Mutational review of a minibinder against dihydrofolate reductase

The starting design was a helical minibinder of 77 residues, modelled with its third helix and the following loop against its target, dihydrofolate reductase. Every structure and binding outcome here was computed, and none was measured.

Target sequence: MSIKLICAISKNNVIGNENKLPWNISEDLKRFKELTSNNWIVMGRKTFDSIGRPLPNRKNIVLSKNKNLKIDSVEVFNSPKDVIDSYKNNSEQKDLYVIGGTYIYELFFEYCEYLYITYVDKEYLGDAFFPKVDWNKWKLISEDSRYDDKEEVNFYFRDYERI

Starting binder sequence: NKAIIKALEIALSYAKKHGHSKKVIDELESLLEQVKSGDEESDKYLIDKARSASFNVFRYDGVDDELEEKYIDLLDQ

This is the structural model for those sequences.
């Protein structure tokens, strides 16, 4: 049972453009589903609106400062601490995945024990970026190299553990 | 343009079937209308936006792997 972050990041540190992924890498989608299924996920309102529905087979959590926000089949919290407290009390040994966007990554980063990063080795146009990371505090524990024919790009699944 | 129109139609059908929000469905319908009304060589920005929006429907939960693969193959054209 741990708090984890999952994100795909381009060579130029882009994680999104207009609340959507700038690339089409189906193997990354499959990895995301495999890792997050049967676990908790936390996201910002803009990420939830972009997805457009609660993701099945996962406990969906939205963090929003709008205290009146209610979403069917989604638990809404107003602070990162409330999410963490609920997770620790109710998760039944499941993991919590932080799935974005930029501000949500920033708010939860200090609680994360593992980072599951897809590094996309190409520059993309984008308007959302991954927060700065002090990589000296993270140990690379796994790296798996892939190639995507459609995007014509090398990409890497890099798993990190907090030192 | 014909490949992206078909990809948008597949994504729109999928979104309706799986209960995606009105906002997502409206965005897809608007993009479909814009791509259909443009010249055969639509604005690269519009085409890129349409590709991203249609792919986003399958983001985070490729529930139907065969449909996702067919959809991705169409975008390769």
């Amino acid at each position: 049972m741990s708090i984890k972050l999952i994100c795909a990041i381009s060579k130029n540190n882009v994680i999104g453009n207009e609340n959507k992924l700038p690339w089409n890498i189906s193997e990354d989608l499959k990895r995301f589903k495999e890792l997050t299924s049967n676990n908790w996920i936390v996201m910002g309102r803009k990420t939830f609106d972009s997805i457009g529905r609660p993701l099945p087979n996962r406990k969906n959590i939205v963090l929003s400062k709008n205290k009146n926000l209610k979403i069917d089949s989604v638990e809404v919290f107003n602070s990162p601490k409330d999410v963490i407290d609920s997770y620790k009390n109710n998760s039944e040994q499941k993991d919590l995945y932080v799935i974005g966007g930029t501000y949500i990554y920033e708010l939860f980063f200090e609680y994360c024990e593992y980072l599951y990063i897809t590094y996309v080795d190409k520059e993309y146009l984008g308007d959302a970026f991954f927060p700065k990371v002090d990589w000296n505090k993270w140990k690379l524990i796994s790296e798996d190299s892939r190639y995507d024919d459609k995007e014509e790009v090398n990409f890497y699944f890099r798993d990190y553990e907090r030192i | 343009n014909k490949a992206i129109i078909k990809a948008l139609e597949i994504a729109l059908s999928y979104a309706k079937k799986h209960g995606h929000s009105k906002k997502v469905i409206d965005e897809l319908e608007s993009l479909l209308e814009q791509v259909k009304s443009g010249d055969e060589e639509s604005d690269k920005y519009l085409i890129d936006k349409a590709r991203s929006a249609s792919f986003n429907v399958f983001r985070y939960d490729g529930v139907d792997d065969e449909l996702e693969e067919k959809y991705i193959d169409l975008l390769d054209q």

The binder's Phe55, Arg59 and Tyr60 lay against a largely hydrophobic stretch of the target that included Leu21, Ile25, Leu29, Phe32, Ile51 and Leu55. Around them, binder His18 and His20 rested on target Arg53, and binder Asp61 formed salt bridges with target Arg53 and Arg58. Each trial mutated the best design so far, called the template, and was compared with it.

The first trial made Glu68Gln and Asp76Trp in the fourth helix, where the old residues grazed target Ser26 and Lys150, respectively. The variant was predicted to be about as good a binder as the template, which was retained. Gln68 held no steady contact, while Trp76 lay against target Lys150, apparently too peripheral a contact to matter much.

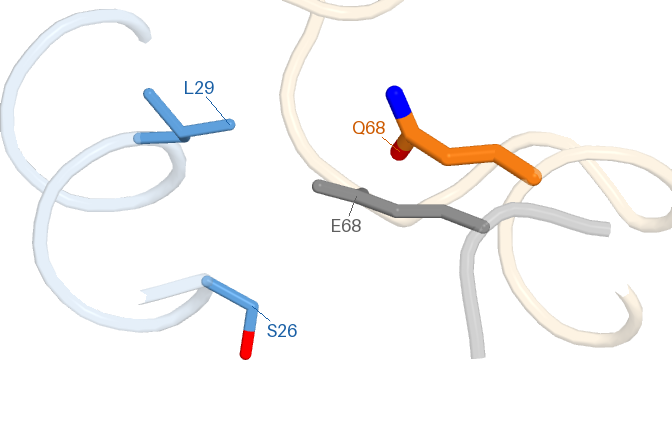
Glu68Gln near target Ser26 and Leu29, with the old side chain in gray, the new one in orange and target residues in blue. These views use one predicted model apiece and draw its polar contacts as dashes; a bond that most other predictions lack is treated as absent in the text.

The second trial combined His18Asp, in the first helix, with His20Gln, in the next loop. Both histidines had leaned on target Arg53. The binder bearing these mutations underperformed the template in prediction and was set aside. It could not be placed reliably on the target. A histidine ring can stack against arginine's flat guanidinium group, and losing one or both rings may have been the cost.

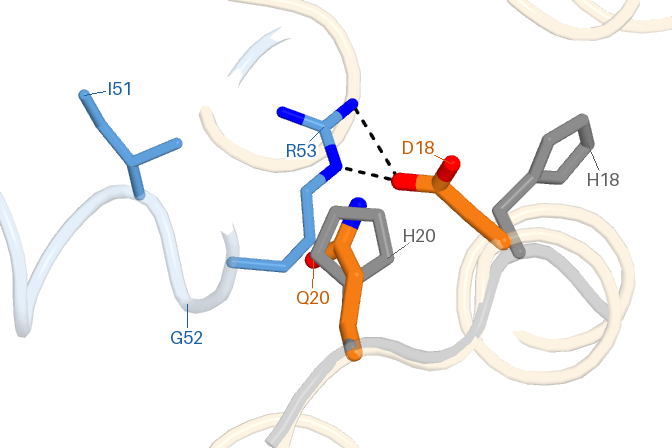
His18Asp and His20Gln with target Ile51, Gly52 and Arg53.

The third trial made Asp73Leu and Asp76Ser in the fourth helix. Asp73 had no lasting target contact, and Asp76 only brushed target Lys150. The variant's predicted binding paralleled that of the template, which stayed in place. Neither new residue engaged the target, and binder Ile72 lost its contact with target Lys150, suggesting that this edge contributed little in the starting pose.

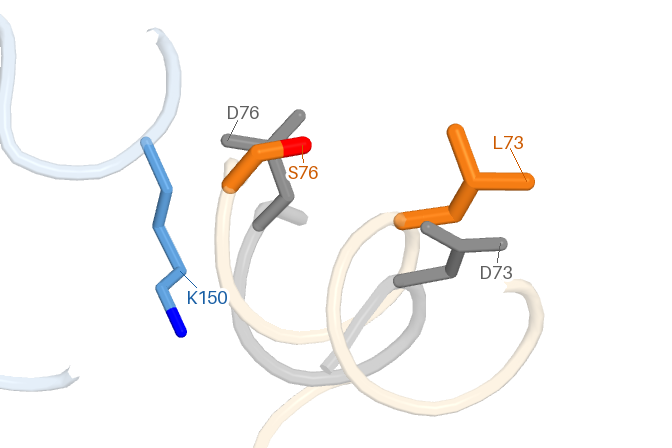
Asp73Leu and Asp76Ser with target Lys150.

The fourth trial made Gly62Ala in the loop after the third helix, where glycine had just reached target Lys33. The variant gained predicted affinity and became the template. Ala62 lightly touched target Lys33, Ser37, Pro56, Asn57 and Arg58. Elsewhere, binder Arg51 gained a salt bridge to target Glu151 and a backbone hydrogen bond to target Asn24, and binder Ser52 met target Lys20. Binder Arg59 lost its hydrogen bond to the backbone of target Asn19, and Ile72 left target Lys150. The added methyl group may have filled a small gap or stiffened the loop, reseating the binder.

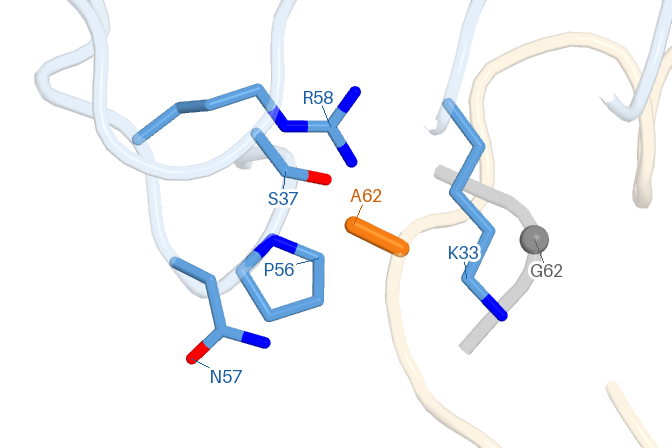
Gly62Ala with target Lys33, Ser37, Pro56, Asn57 and Arg58, the old binder superimposed on the new pose.

The fifth trial paired Leu74Ile with Leu75Lys in the fourth helix. Leu74 had skimmed target Lys150, and Leu75 had rested on target Asn24 and Ser26. When these mutations were introduced, predicted binding declined, and they were dropped. No dependable pose emerged. Lysine may have fitted the leucine's site poorly, or the beta-branched isoleucine may have strained the helix.

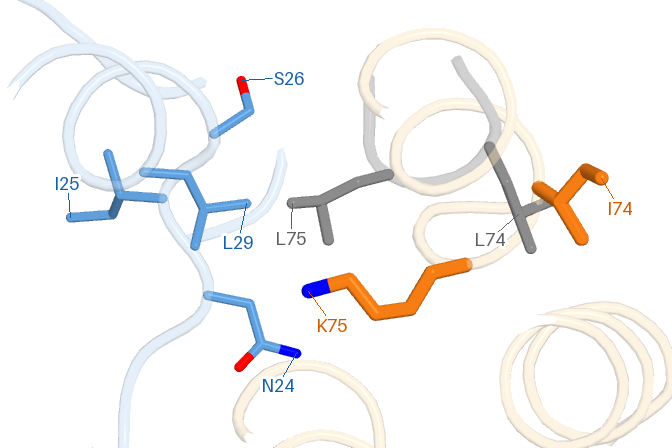
Leu74Ile and Leu75Lys laid onto the earlier pose, with target Asn24, Ile25, Ser26 and Leu29.

The sixth trial made His20Glu alone, at the loop residue lying on target Arg53. Introduced into the template, it produced a large loss in predicted binding and was discarded. The binder's placement became uncertain. Although glutamate could in principle pair with arginine, this result and the earlier glutamine variant suggested that the ring's packing mattered more than an opposite charge.

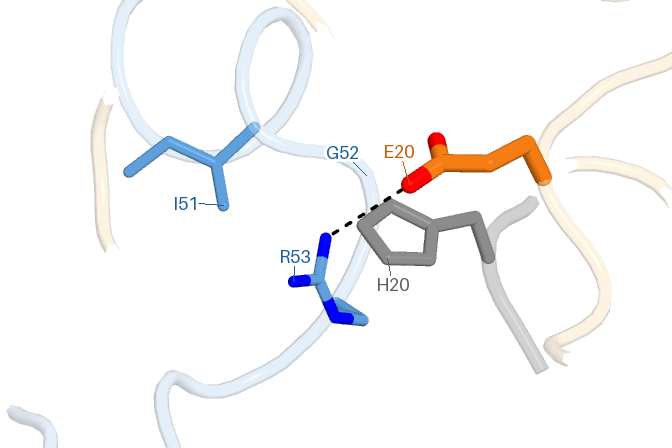
His20Glu with target Ile51, Gly52 and Arg53.

The seventh trial combined His18Asp with Tyr60Met. His18 had contacted target Arg53, while loop residue Tyr60 had nestled against target Phe32, Ile51 and Leu55 and hydrogen bonded through its backbone to target Arg58. The variant was predicted to be a far worse binder than the template and was not kept. It had no convincing pose. Flexible methionine may have filled the hydrophobic site less well than a ring, but His18Asp could also have been responsible.

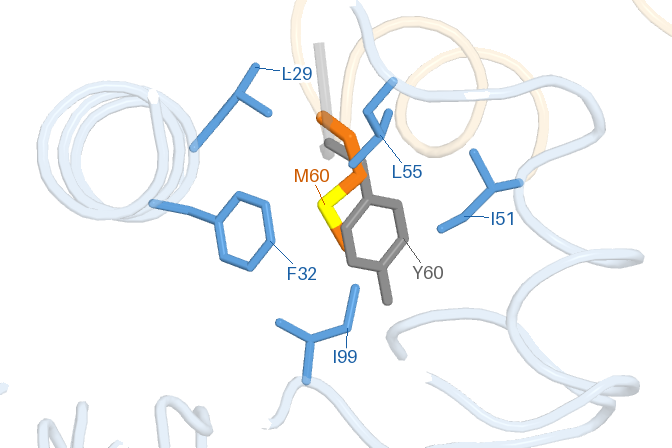
Tyr60Met with target Leu29, Phe32, Ile51, Leu55 and Ile99.

The eighth trial made Gly19His and Ala53Ile. Loop residue Gly19 had grazed target Gly52 and Arg53, and Ala53, in the third helix, had sat against target Lys20. The binder bearing both fell far short of the template in predicted binding and was rejected. No reliable complex was modelled. Both mutations added bulk, which could have distorted the turn or crowded the helix face.

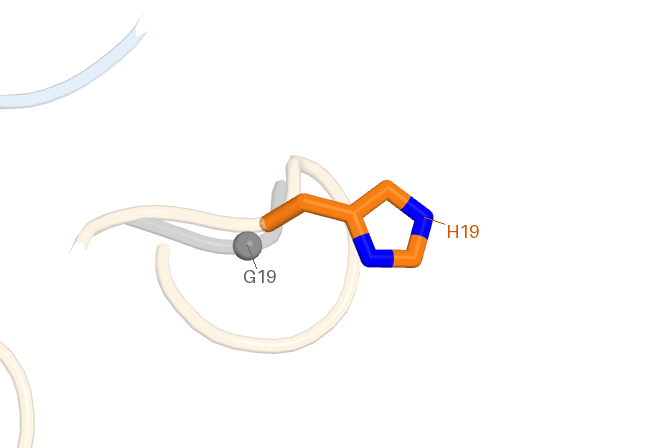
Gly19His, with no target residue near enough to be drawn.

The ninth trial made Arg51Ile in the third helix. The arginine had formed a salt bridge with target Glu151 and a backbone hydrogen bond with target Asn24. The variant's predicted binding greatly underperformed the template's, so arginine stayed. The pose was unresolved. Isoleucine cannot pair with a carboxylate, making the lost salt bridge a plausible cause, although its branched shape may also have disturbed the helix.

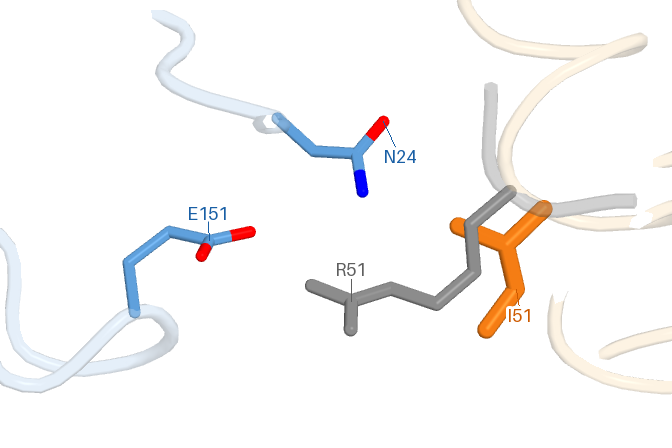
Arg51Ile with target Asn24 and Glu151.

The tenth trial combined Phe55Leu with the reversion Ala62Gly. Phe55, in the third helix, had covered target Leu21, Asn24, Ile25 and Leu29, while Ala62 had made light contacts around target Lys33 and Pro56. The variant lost predicted affinity and was set aside. It lacked a trustworthy pose. Undoing the earlier alanine gain could explain this by itself, so the cost of shrinking Phe55 remained unknown.

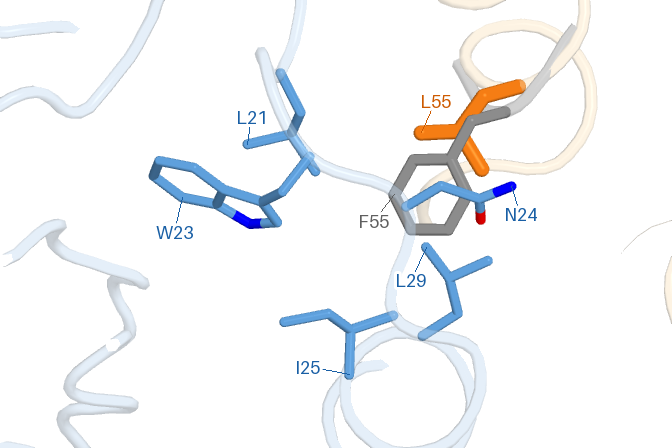
Phe55Leu with target Leu21, Trp23, Asn24, Ile25 and Leu29.

The eleventh trial made Asp76Pro near the end of the fourth helix, where the aspartate now hydrogen bonded to target Ser26. With this mutation, predicted binding declined, and the template was retained. Pro76 made no steady contact. Binder Ile72 and Leu75 came away from target Lys30 and Ser26, respectively, and Arg51 lost its backbone hydrogen bond, although Arg59 regained its bond to target Asn19. Tryptophan and serine had been tolerated here in the starting design, so proline's disruption of the helix was a likely cause, perhaps along with the lost bond to target Ser26.

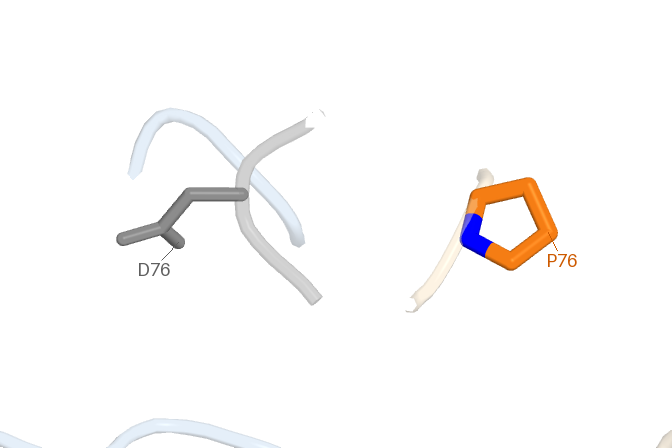
Asp76Pro, with the old binder superimposed on the new pose and no target residue near enough to be drawn.

The twelfth trial made Arg59Tyr and Tyr60Gln. Arg59, in the third helix, had lain along target Leu21, Leu29 and Phe32 and formed a salt bridge with target Asp28. Tyr60 had occupied the site by target Phe32, Ile51 and Leu55. Together, the mutations produced a large loss in predicted binding and were dropped. No clear pose remained. Polar glutamine seemed a poor match for that hydrophobic site, but the two effects were not separated.

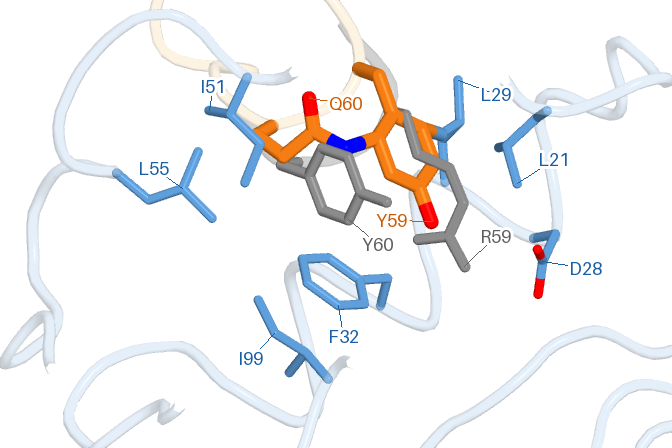
Arg59Tyr and Tyr60Gln with target Leu21, Asp28, Leu29, Phe32, Ile51, Leu55 and Ile99.

The thirteenth trial combined Arg59Trp with Glu68Trp. Arg59 had paired with target Asp28 amid hydrophobic neighbors, and Glu68 now formed a salt bridge with target Lys33. The variant was predicted to be a worse binder than the template and was not adopted. Its position on the target was uncertain. Two charge pairs had given way to very bulky rings, and either ring might have fitted poorly.

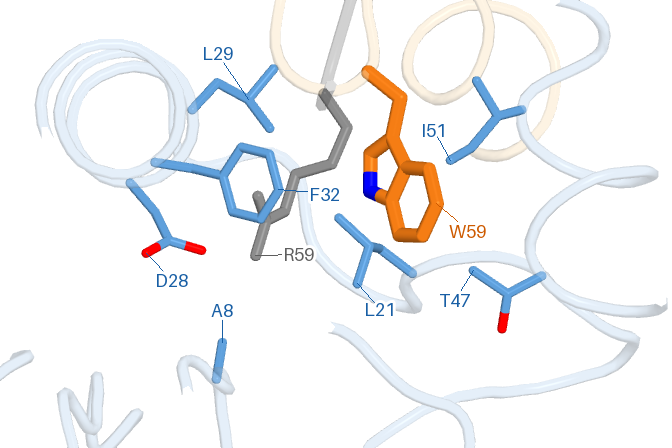
Arg59Trp with target Ala8, Leu21, Asp28, Leu29, Phe32, Thr47 and Ile51.

The fourteenth trial made Asn56His and Arg59Tyr in the third helix. Asn56 had touched target Lys20 and hydrogen bonded to the side chain and backbone of target Ser50, while Arg59 had reached past target Leu21, Leu29 and Phe32 to Asp28. The binder bearing both far outperformed the template in prediction and replaced it. His56 kept the asparagine's contacts and added packing against target Ser50. Tyr59 kept the hydrophobic contacts and both packed against and hydrogen bonded to target Asp28. Binder Asp61 also met target Leu55, while Arg51 lost its backbone hydrogen bond. Both rings plausibly filled more space while still satisfying polar partners, though neither could be credited alone. The result also pointed to Tyr60Gln as the likelier problem in the twelfth trial.

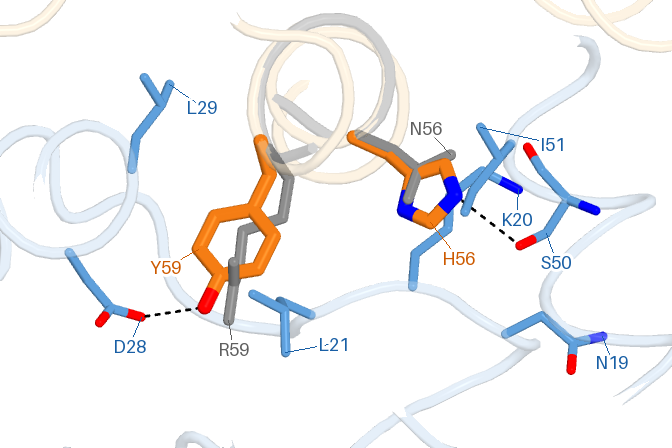
Asn56His and Arg59Tyr with target Asn19, Lys20, Leu21, Asp28, Leu29, Ser50 and Ile51.

The fifteenth trial paired Tyr59Asn with Leu75Phe. Tyr59 had contacted target Leu21, Asp28, Leu29 and Phe32, and Leu75 had rested on target Asn24 and Ser26. The variant's predicted binding fell far below the template's, and it was discarded. It yielded no reliable pose. Asparagine was probably too short to span the hydrophobic residues and reach target Asp28, although Phe75 may have added crowding.

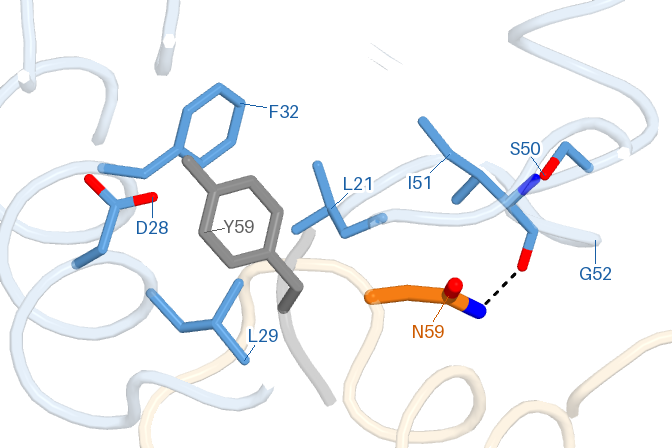
Tyr59Asn with target Leu21, Asp28, Leu29, Phe32, Ser50, Ile51 and Gly52.

The sixteenth trial combined Ser52Ala with Val63Ser. Ser52, in the third helix, had touched target Lys20 and hydrogen bonded to the backbone of target Leu21, while loop residue Val63 had leaned on target Pro56. The variant gained predicted affinity and became the template. Ala52 kept only the contact with target Lys20, and Ser63 formed a backbone hydrogen bond to target Lys33. Binder Phe55 and Asp61 lost packing against target Trp23 and Leu55, respectively. Alanine may have steadied the helix, or serine may have let the loop settle, but the contacts alone did not explain the gain.

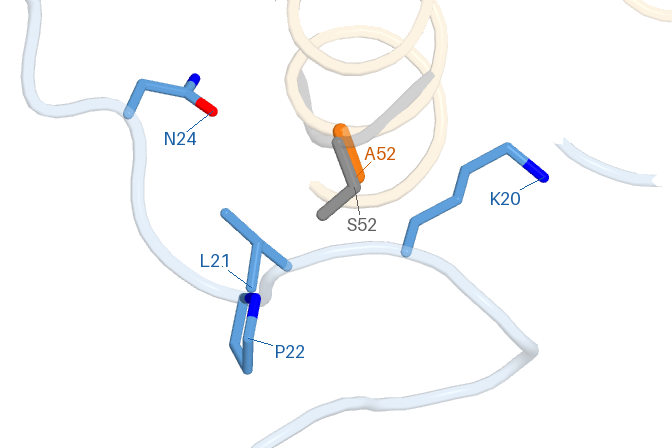
Ser52Ala with target Lys20, Leu21, Pro22 and Asn24.

That variant was the best design overall, carrying Ser52Ala, Asn56His, Arg59Tyr, Gly62Ala and Val63Ser. It had a confidently modelled interface and was predicted to bind far better than the starting design.

Final binder sequence: NKAIIKALEIALSYAKKHGHSKKVIDELESLLEQVKSGDEESDKYLIDKARAASFHVFYYDASDDELEEKYIDLLDQ

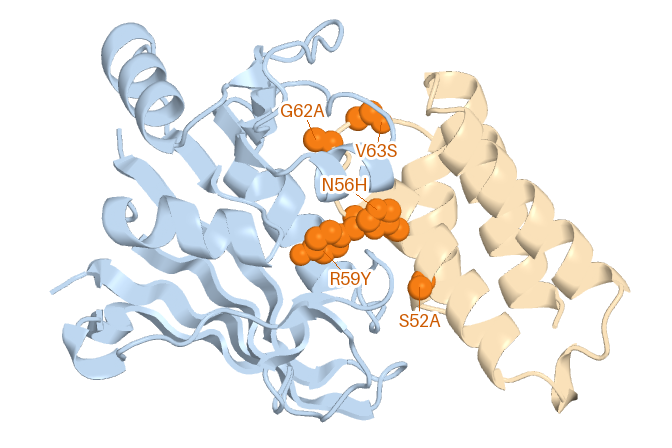
The final complex, with the target in pale blue, the binder in pale orange and side chains that differ from the start as orange spheres.

For this target, the predictions favored an aromatic center on the binder: Phe55 over target Ile25 and Leu29, Tyr59 reaching past hydrophobic residues to target Asp28, His56 bonding to target Ser50, and Tyr60 against target Phe32, Ile51, Leu55 and Ile99. They also favored small residues at binder positions 52, 53, 62 and 63, histidines at 18 and 20 against target Arg53, Arg51 opposite target Glu151, and Leu75 by target Asn24 and Ser26. Only the preferences for His20, Arg51 and Ala62 rested on single mutations, and the rest came from pairs. The predictions argued against glutamate at binder position 20, isoleucine at 51 and proline at 76 and, less certainly, against bulk at 19 and 53, a short polar residue at 59, or removing the ring at 60.